The target is a bacterial metal-dependent phosphohydrolase.

Target sequence: MQIIEDIIGLFAERGDSLYGGELISQRDHALQAAMLAENENATPVLIVATLLHDIGHLVHDLPEDSSNRGVDDKHESLGEAYLESAFGIAVAAPVRLHVAAKRYLCAVEDGYLERLSEASQISLGLQGGPFTMEEINDFESLSHWMDAVRLRRWDDLAKVEGMVTPSVDHFKGYMETVLEMQQI

Starting binder sequence: MSKALERKVKRILRRYIVPLVNSVYKILLANEGVEEKSEEVFEALKEKLRKELREYINEKEVEEVLEKFEEALEKLYPRAEKLVEGAQQ

Structure prediction before any mutation:
């Protein structure tokens, strides 16, 4: 329960920051993604993973370390470590893998690359571009890779100005249920 | 049983609880043949769990863990019902 109250506090204290030049807050992005997952009847585990997929950004937006380059390109891995200890690997793995899922979708889905923003296409190139055939095969061998692809799609869509979403409290029951699974 | 083995058995049990609850949630959302489909999923996962546990512990200990698996469903089923209600507003 304390972990859930800590998460709610993070969204309340830090969720209003704009992220990546988008006109929505970090909290809005998370809630839009989670709402999309719920509307598509995702499992409770995947809904939690989707709600919390950017939690690493909230952890790293501490005022005293705003210029820290060392916190860097690995925010998904830090998000995974935070989430795995609390919610287990079935939550943490899709979160970690959803960044790689962009490269995967660019390689396997016609038109996906072209629909990425110019900034996302530039960052894709820096990340190594669309997956090669070997990388596709490796990715498809990972546990939770399909959940990561689903999460990625919701992540891509969750930047709509003015969208009405449920509150963070609406998703509390999902977090409680997944947390209870880990306590057995 | 050693503490290391106890931790391993708990990890195995948790790996089966996750798909159990996720499946029950989806069955409840679909709201069709809920009792029958929930029973089928439970029995299928229980048999897989039994087979994996036999690699590490004796039959008496296996049955004790399977009782915990059933208890977990009983505990978490009402939570899954409440989540479905919330999802449908």
């Amino acid at each position: 329960m304390q972990i859930i109250e800590d998460i709610i506090g993070l969204f309340a204290e830090r969720g209003d920051s704009l992220y990546g030049g988008e006109l929505i807050s970090q909290r809005d992005h998370a809630l839009q993604a989670a709402m999309l997952a719920e509307n598509e009847n995702a499992t409770p585990v995947l809904i939690v993973a989707t709600l919390l997929h950017d939690i690493g950004h909230l952890v790293h937006d501490l005022p005293e370390d705003s210029s820290n380059r060392g916190v860097d390109d690995k925010h998904e891995s830090l998000g995974e470590a935070y989430l795995e200890s609390a919610f287990g690997i079935a939550v943490a793995a899709p979160v970690r893998l959803h960044v790689a899922a962009k490269r995967y979708l660019c390689a396997v889905e016609d038109g996906y690359l072209e629909r990425l923003s110019e900034a996302s296409q530039i960052s894709l190139g820096l990340q190594g571009g669309p997956f090669t055939m070997e990388e596709i095969n490796d990715f498809e061998s990972l546990s939770h890779w399909m959940d990561a692809v689903r999460l990625r799609r919701w992540d891509d869509l969750a930047k709509v100005e003015g969208m009405v979403t449920p509150s963070v409290d609406h998703f509390k029951g999902y977090m409680e249920t997944v947390l209870e699974m880990q306590q057995i | 049983m050693s503490k290391a083995l106890e931790r391993k058995v708990k990890r195995i049990l948790r790996r089966y609880i996750v798909p159990l609850v996720n499946s029950v949630y989806k069955i409840l959302l679909a709201n069709e043949g809920v009792e029958e489909k929930s029973e089928e999923v439970f029995e299928a996962l229980k048999e897989k769990l039994r087979k994996e546990l036999r690699e590490y512990i004796n039959e008496k200990e296996v049955e004790e863990v399977l009782e915990k698996f059933e208890e977990a469903l009983e505990k978490l089923y009402p939570r899954a019902e409440k989540l479905v209600e919330g999802a449908q507003q």

All the structures and binding effects described here were computed rather than measured, and may be mistaken.

## Variant 1: R79M

Binder residue R79, on helix 3, formed salt bridges with the target's E176 and E180 and lay against T177 and E180. With methionine in its place, the design ranked better and became the running best.

M79 gave up the salt bridges but rested against E176, T177 and E180, while the binder's L76 picked up a contact with target M181. Exposed salt bridges often contribute little, because they compete with water. A flexible, nonpolar side chain may have made better use of the carbon-rich parts of this acidic helix.

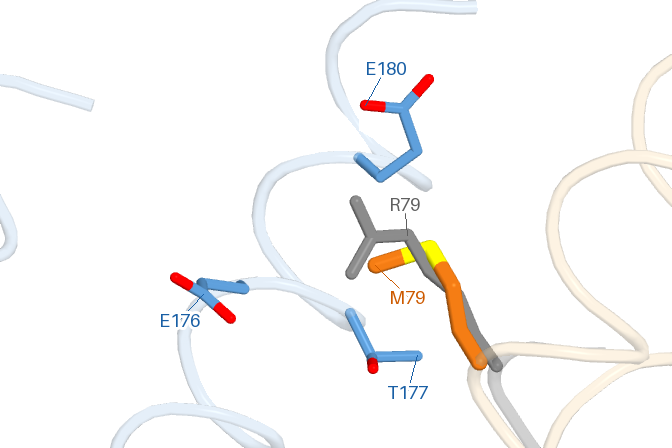
R79M beside target E176, T177 and E180, with the old side chain in gray, the new one in orange and the target's residues in blue. Throughout, dashed lines are the polar contacts of just the one model drawn; the text follows the consensus of the predictions, so the two can differ.

## Variant 2: K10Y and I17W

Both mutations fell on binder helix 1, where K10 had no lasting contact with the target and I17 sat against target M181 and I184. The predicted effect was strongly negative.

The binder could no longer be placed reliably on the target. Tryptophan may have been too large for the hydrophobic spot that isoleucine occupied, although a contribution from Y10 could not be excluded.

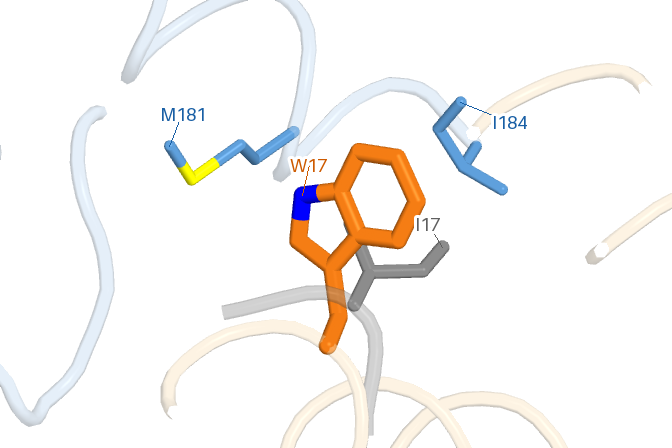
I17W laid onto the earlier design's pose, with target M181 and I184.

## Variant 3: N22A and S23A

Two neighbors on helix 1 became alanine: N22, which touched target T43, and S23, which made no regular contact. The pair was predicted to be harmless but no improvement, and was not kept.

A22 still reached T43, and A23 stayed out of the interface. The contact with T43 apparently did not need the asparagine's amide.

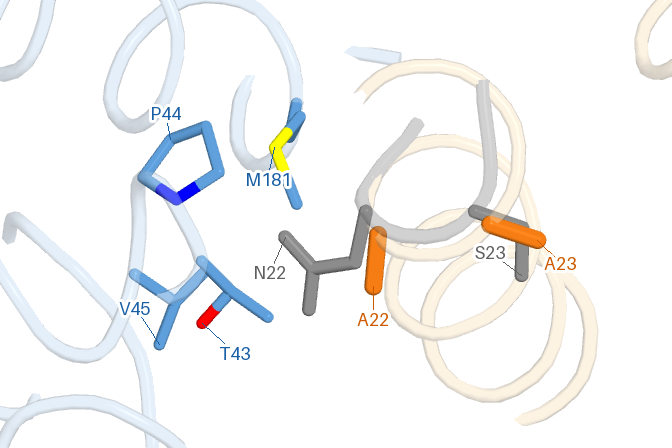
N22A and S23A near target T43, P44, V45 and M181.

## Variant 4: L83F

On binder helix 3, L83 nestled among the target's P44, G173, Y174 and T177, where an early stretch of the target chain meets a much later one. Changing it to phenylalanine was expected to hurt badly.

No dependable binding arrangement emerged. Both side chains are hydrophobic, so shape was the likelier problem: a broad, rigid ring may not have suited a recess that accommodated leucine.

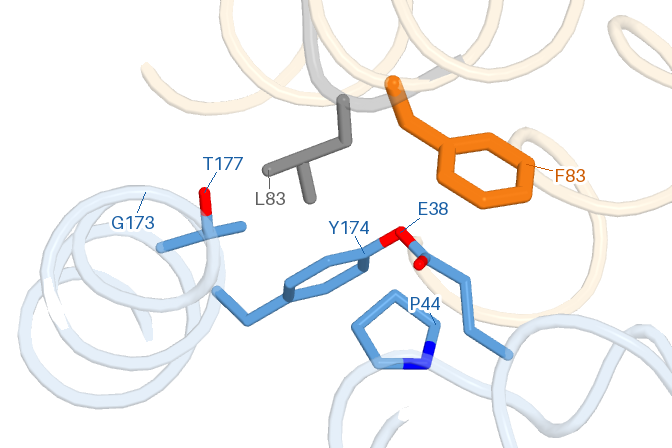
L83F superimposed on the earlier design's pose, among target E38, P44, G173, Y174 and T177.

## Variant 5: A87N

Near the end of helix 3, the binder's A87 touched target E38. An asparagine here ranked about the same, and the running best stood.

N87 kept that contact without adding a hydrogen bond. The position seemed to lie at the rim, with room for a small polar group but little to gain from it.

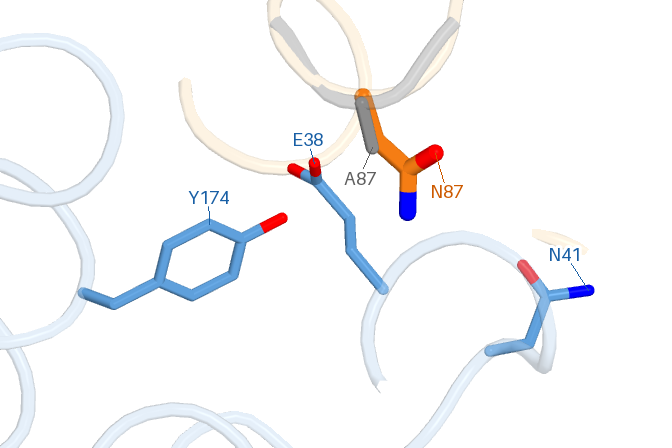
A87N with target E38, N41 and Y174.

## Variant 6: K26F

This mutation put phenylalanine in place of K26, a helix 1 lysine that only grazed the target's loop residues N41 and T43. The variant ranked far lower.

F26 made fuller contact with N41 and T43, but the binder's neighboring Y25 lost its contact with T43. A hydrophobic ring is a poor partner for a polar loop, and it may also have nudged Y25 aside. Extra contact did not mean a better predicted fit.

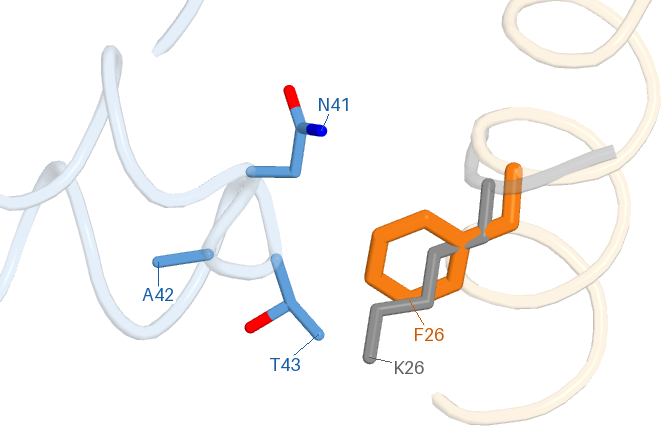
K26F beside target N41, A42 and T43.

## Variant 7: I17A and K75I

The binder's I17 lay against target M181 and I184, while K75, on helix 3, leaned on target E180 and formed a salt bridge with it. Replacing them with alanine and isoleucine, respectively, was predicted to be very harmful.

A17 still touched M181 but fell short of I184. I75 remained against E180, with no charge to pair with it. Either the lost hydrophobic contact or the lost salt bridge could have been responsible, and this variant did not separate them.

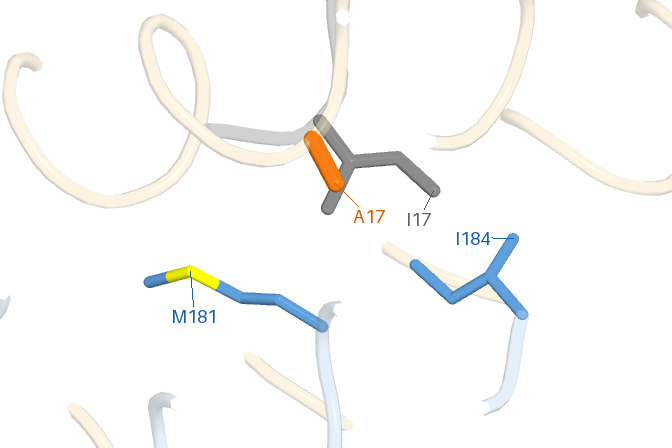
I17A with target M181 and I184.

## Variant 8: R14M and Y25L

These mutations changed opposite ends of the contact surface on helix 1. R14 touched target Q182 and hydrogen-bonded to the backbone of Q182 and I184. Y25 lay over target T43, P44 and Y174, with a hydrogen bond to Y174. With methionine at 14 and leucine at 25, the design ranked much worse.

Its position on the target became uncertain. Neither new side chain could make the old hydrogen bonds, and leucine also lacked the tyrosine's flat face, but the drop could not be assigned to either mutation alone.

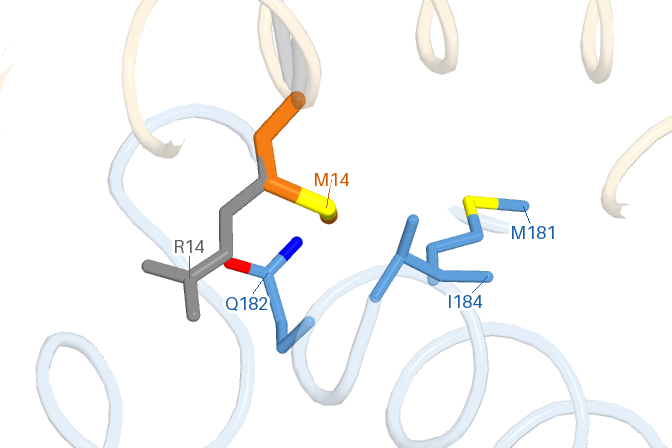
R14M overlaid on the earlier design's pose, with target M181, Q182 and I184.

## Variant 9: N22P and L83I

Proline replaced the binder's N22, next to target T43, and isoleucine replaced L83, in the recess lined by target P44, G173, Y174 and T177. Together they had a large negative predicted effect.

The modelled complex had no trustworthy geometry. Proline cannot donate a backbone hydrogen bond and may have kinked helix 1, which would explain why alanine had been tolerated there. Isoleucine branches closer to the backbone than leucine and might also have fitted the recess poorly.

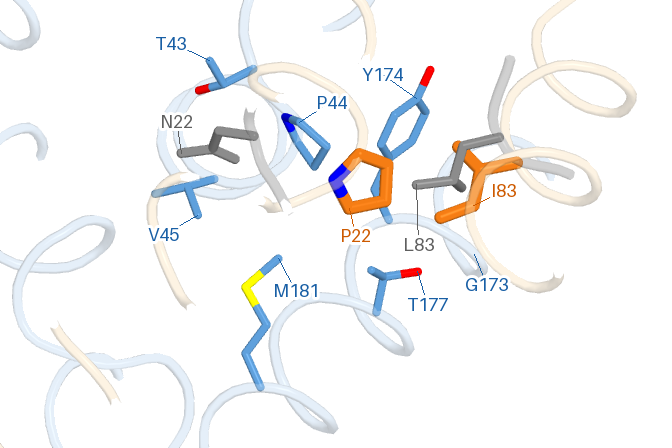
L83I and N22P laid onto the earlier design's pose, with target T43, P44, V45, G173, Y174, T177 and M181.

## Variant 10: E55K and A80L

Neither E55, on binder helix 2, nor A80, on helix 3, was in regular contact with the target. Changing them to lysine and leucine was predicted to be helpful, and both mutations joined R79M in the running best.

K55 stayed clear of the target, and L80 just brushed target P44 and T177. Elsewhere, the binder's V18 gained contact with target M181, while Y25 lost its packing against Y174. L80 may have filled space behind the interface and adjusted how the helices sat, and K55 may have improved the charge balance with an acidic target. The modest contact changes did not settle which mattered.

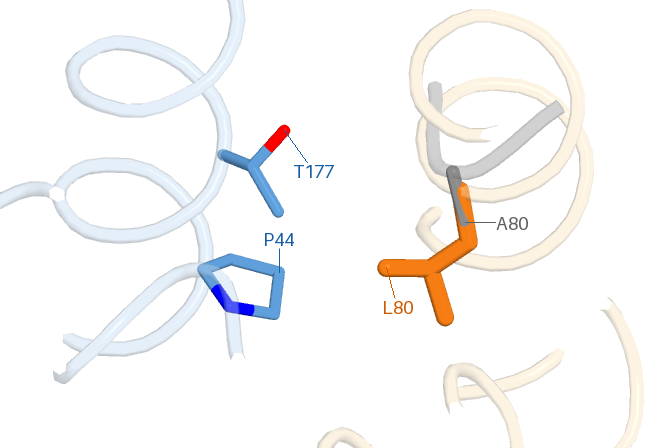
A80L near target P44 and T177.

## Variant 11: E39Q and K51E

Both E39 and K51 belonged to binder helix 2 and had no persistent target contacts. Substituting glutamine and glutamate left the ranking essentially unchanged, so neither was carried forward.

The new residues also stayed off the interface. Each was polar and compatible with a helix, and their opposite effects on net charge partly cancelled, which probably explained the indifference.

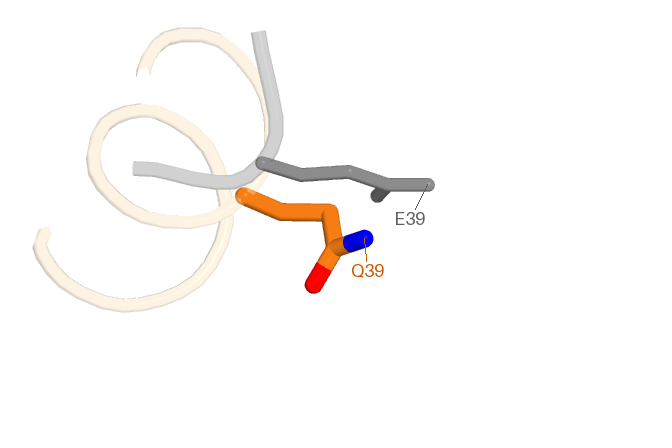
E39Q, with no target residue close enough to be drawn.

## Variant 12: R14K

In the running best, the binder's R14 donated a hydrogen bond to the backbone of target Q182. The predicted effect of a lysine there was neutral, and arginine stayed.

K14 made the same bond, suggesting that nothing at this site depended on arginine's guanidinium group in particular.

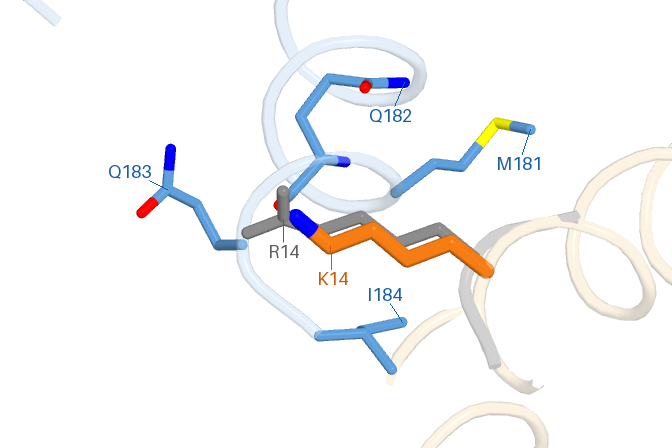
R14K with target M181, Q182, Q183 and I184.

## Variant 13: R14Y and L83F

Here tyrosine replaced R14, with its bond to the target's Q182 backbone, and phenylalanine again replaced L83, between target P44, G173, Y174 and T177. The design ranked far below the running best.

Y14 hydrogen-bonded to the backbone of target F87 and spread across G88, I89, A90, M181 and Q182. F83 touched the same residues that leucine had, but the binder's M79 lost contact with target E180, perhaps because the ring shifted helix 3. Since L83F alone had already been predicted to be very harmful, it was the likelier cause. Whatever Y14 contributed, its new contacts did not rescue the pair.

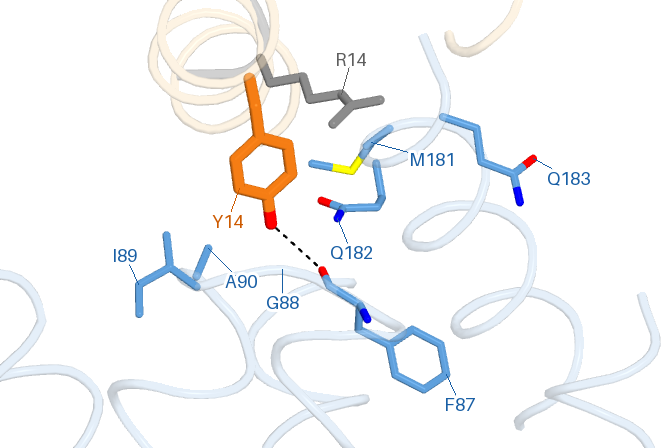
R14Y with target F87, G88, I89, A90, M181, Q182 and Q183.

## Variant 14: R14L and V18L

Leucine went into successive turns of helix 1, replacing R14, bonded to the target's Q182 backbone, and V18, which touched target A90 and M181. This was expected neither to help nor to hurt, and the running best was retained.

L14 rested against Q182 without a hydrogen bond, and L18 kept A90 while trading M181 for V45. The bond from position 14 therefore looked dispensable, at least alongside L18. In hindsight, that pointed toward Y25L as the more likely source of the drop in variant 8.

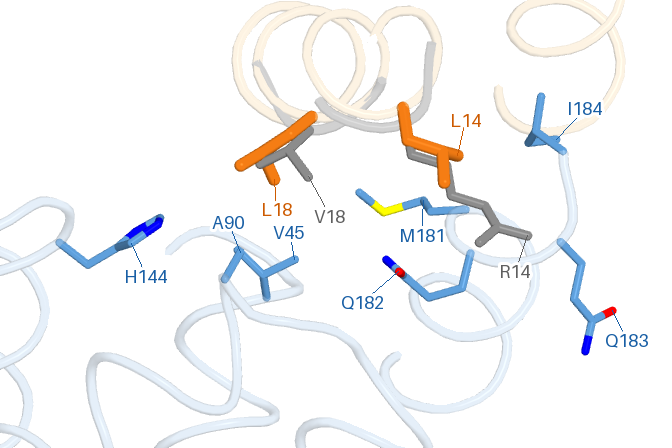
V18L and R14L with target V45, A90, H144, M181, Q182, Q183 and I184.

## Variant 15: Y25R

The binder's Y25 now lay against target T43 and P44. Mutating it to arginine sent the design much lower in the ranking.

R25 hydrogen-bonded to the backbone of target N41 and A42 and still touched P44. The binder's V21 gained contact with P44, but L83 lost it, and V18 came away from target M181. The new bonds apparently did not make up for the disturbed packing. Aromatic rings sit well against proline, and a need for one here would also fit the result with Y25L.

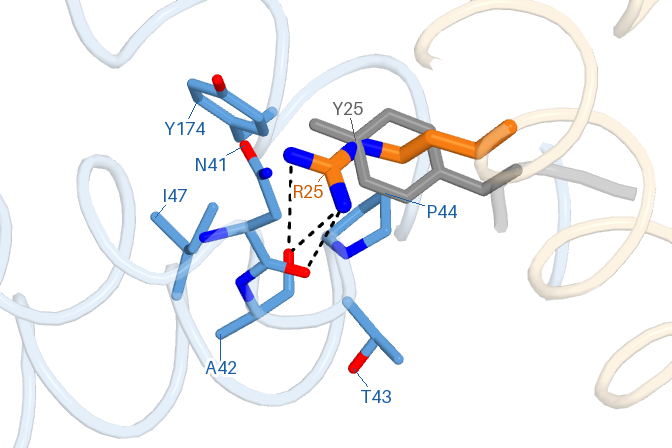
Y25R with target N41, A42, T43, P44, I47 and Y174.

## Variant 16: L29D and L76F

On helix 1, L29 touched target N41, and on helix 3, L76 sat against target E180, M181 and I184. The combination of aspartate at 29 and phenylalanine at 76 was predicted to do considerable harm.

D29 only skimmed N41. F76 kept the leucine's partners and added T177, and the binder's F69 reached target I184, but A72 lost I184 and V18 lost M181. The ring may have crowded the hydrophobic cluster, while aspartate, a poor helix former, brought negative charge toward an acidic target. Either could have accounted for the drop.

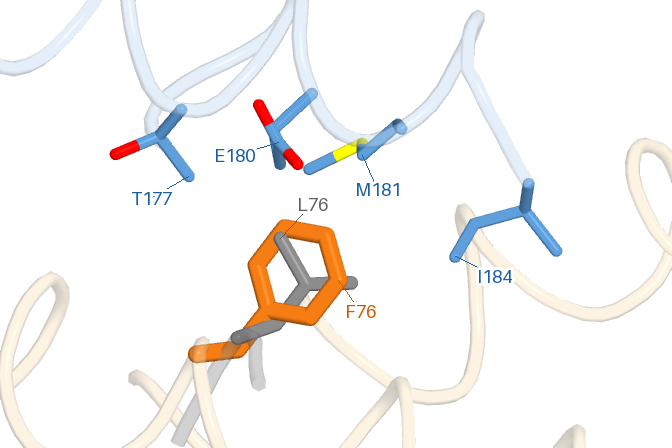
L76F with target T177, E180, M181 and I184.

## What the target wants from a binder

The best design overall was variant 10, which carried E55K, R79M and A80L. It ranked far better than the start, and its interface was predicted with confidence.

Final binder sequence: MSKALERKVKRILRRYIVPLVNSVYKILLANEGVEEKSEEVFEALKEKLRKELRKYINEKEVEEVLEKFEEALEKLYPMLEKLVEGAQQ

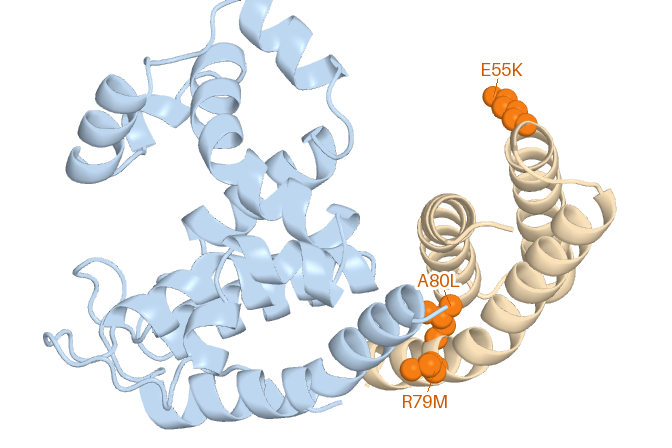
The whole final complex, with the target in pale blue, the binder in pale orange and the side chains that differ from the start as orange spheres.

The predictions favored a closely fitted, mostly hydrophobic face on binder helices 1 and 3. At one end, the binder's I17, V18, V21, A72 and L76 gathered around target M181 and I184, a patch that seemed to suit aliphatic side chains of about these sizes. At the other, they favored leucine at binder position 83, in the recess by target P44, G173, Y174 and T177, and tyrosine at 25, over target T43 and P44. Between these patches, methionine at 79 was preferred to arginine, despite the acidic neighbors. Leucine at 80 and lysine at 55 were favored as a pair. K75, paired with target E180, and L29, against target N41, looked worth keeping, though neither was changed alone.

The edges were more forgiving: binder position 14 accepted lysine, or leucine together with V18L, 22 and 23 accepted alanine, and 87 accepted asparagine. The clearest things to avoid were phenylalanine at 26 or 83 and arginine at 25. Paired mutations also cast doubt on tryptophan or alanine at 17, proline at 22, leucine at 25, aspartate at 29, phenylalanine at 76 and isoleucine at 75 or 83. Overall, the predictions favored preserving the fit of the hydrophobic patches over adding bulk or hydrogen bonds that disturbed it.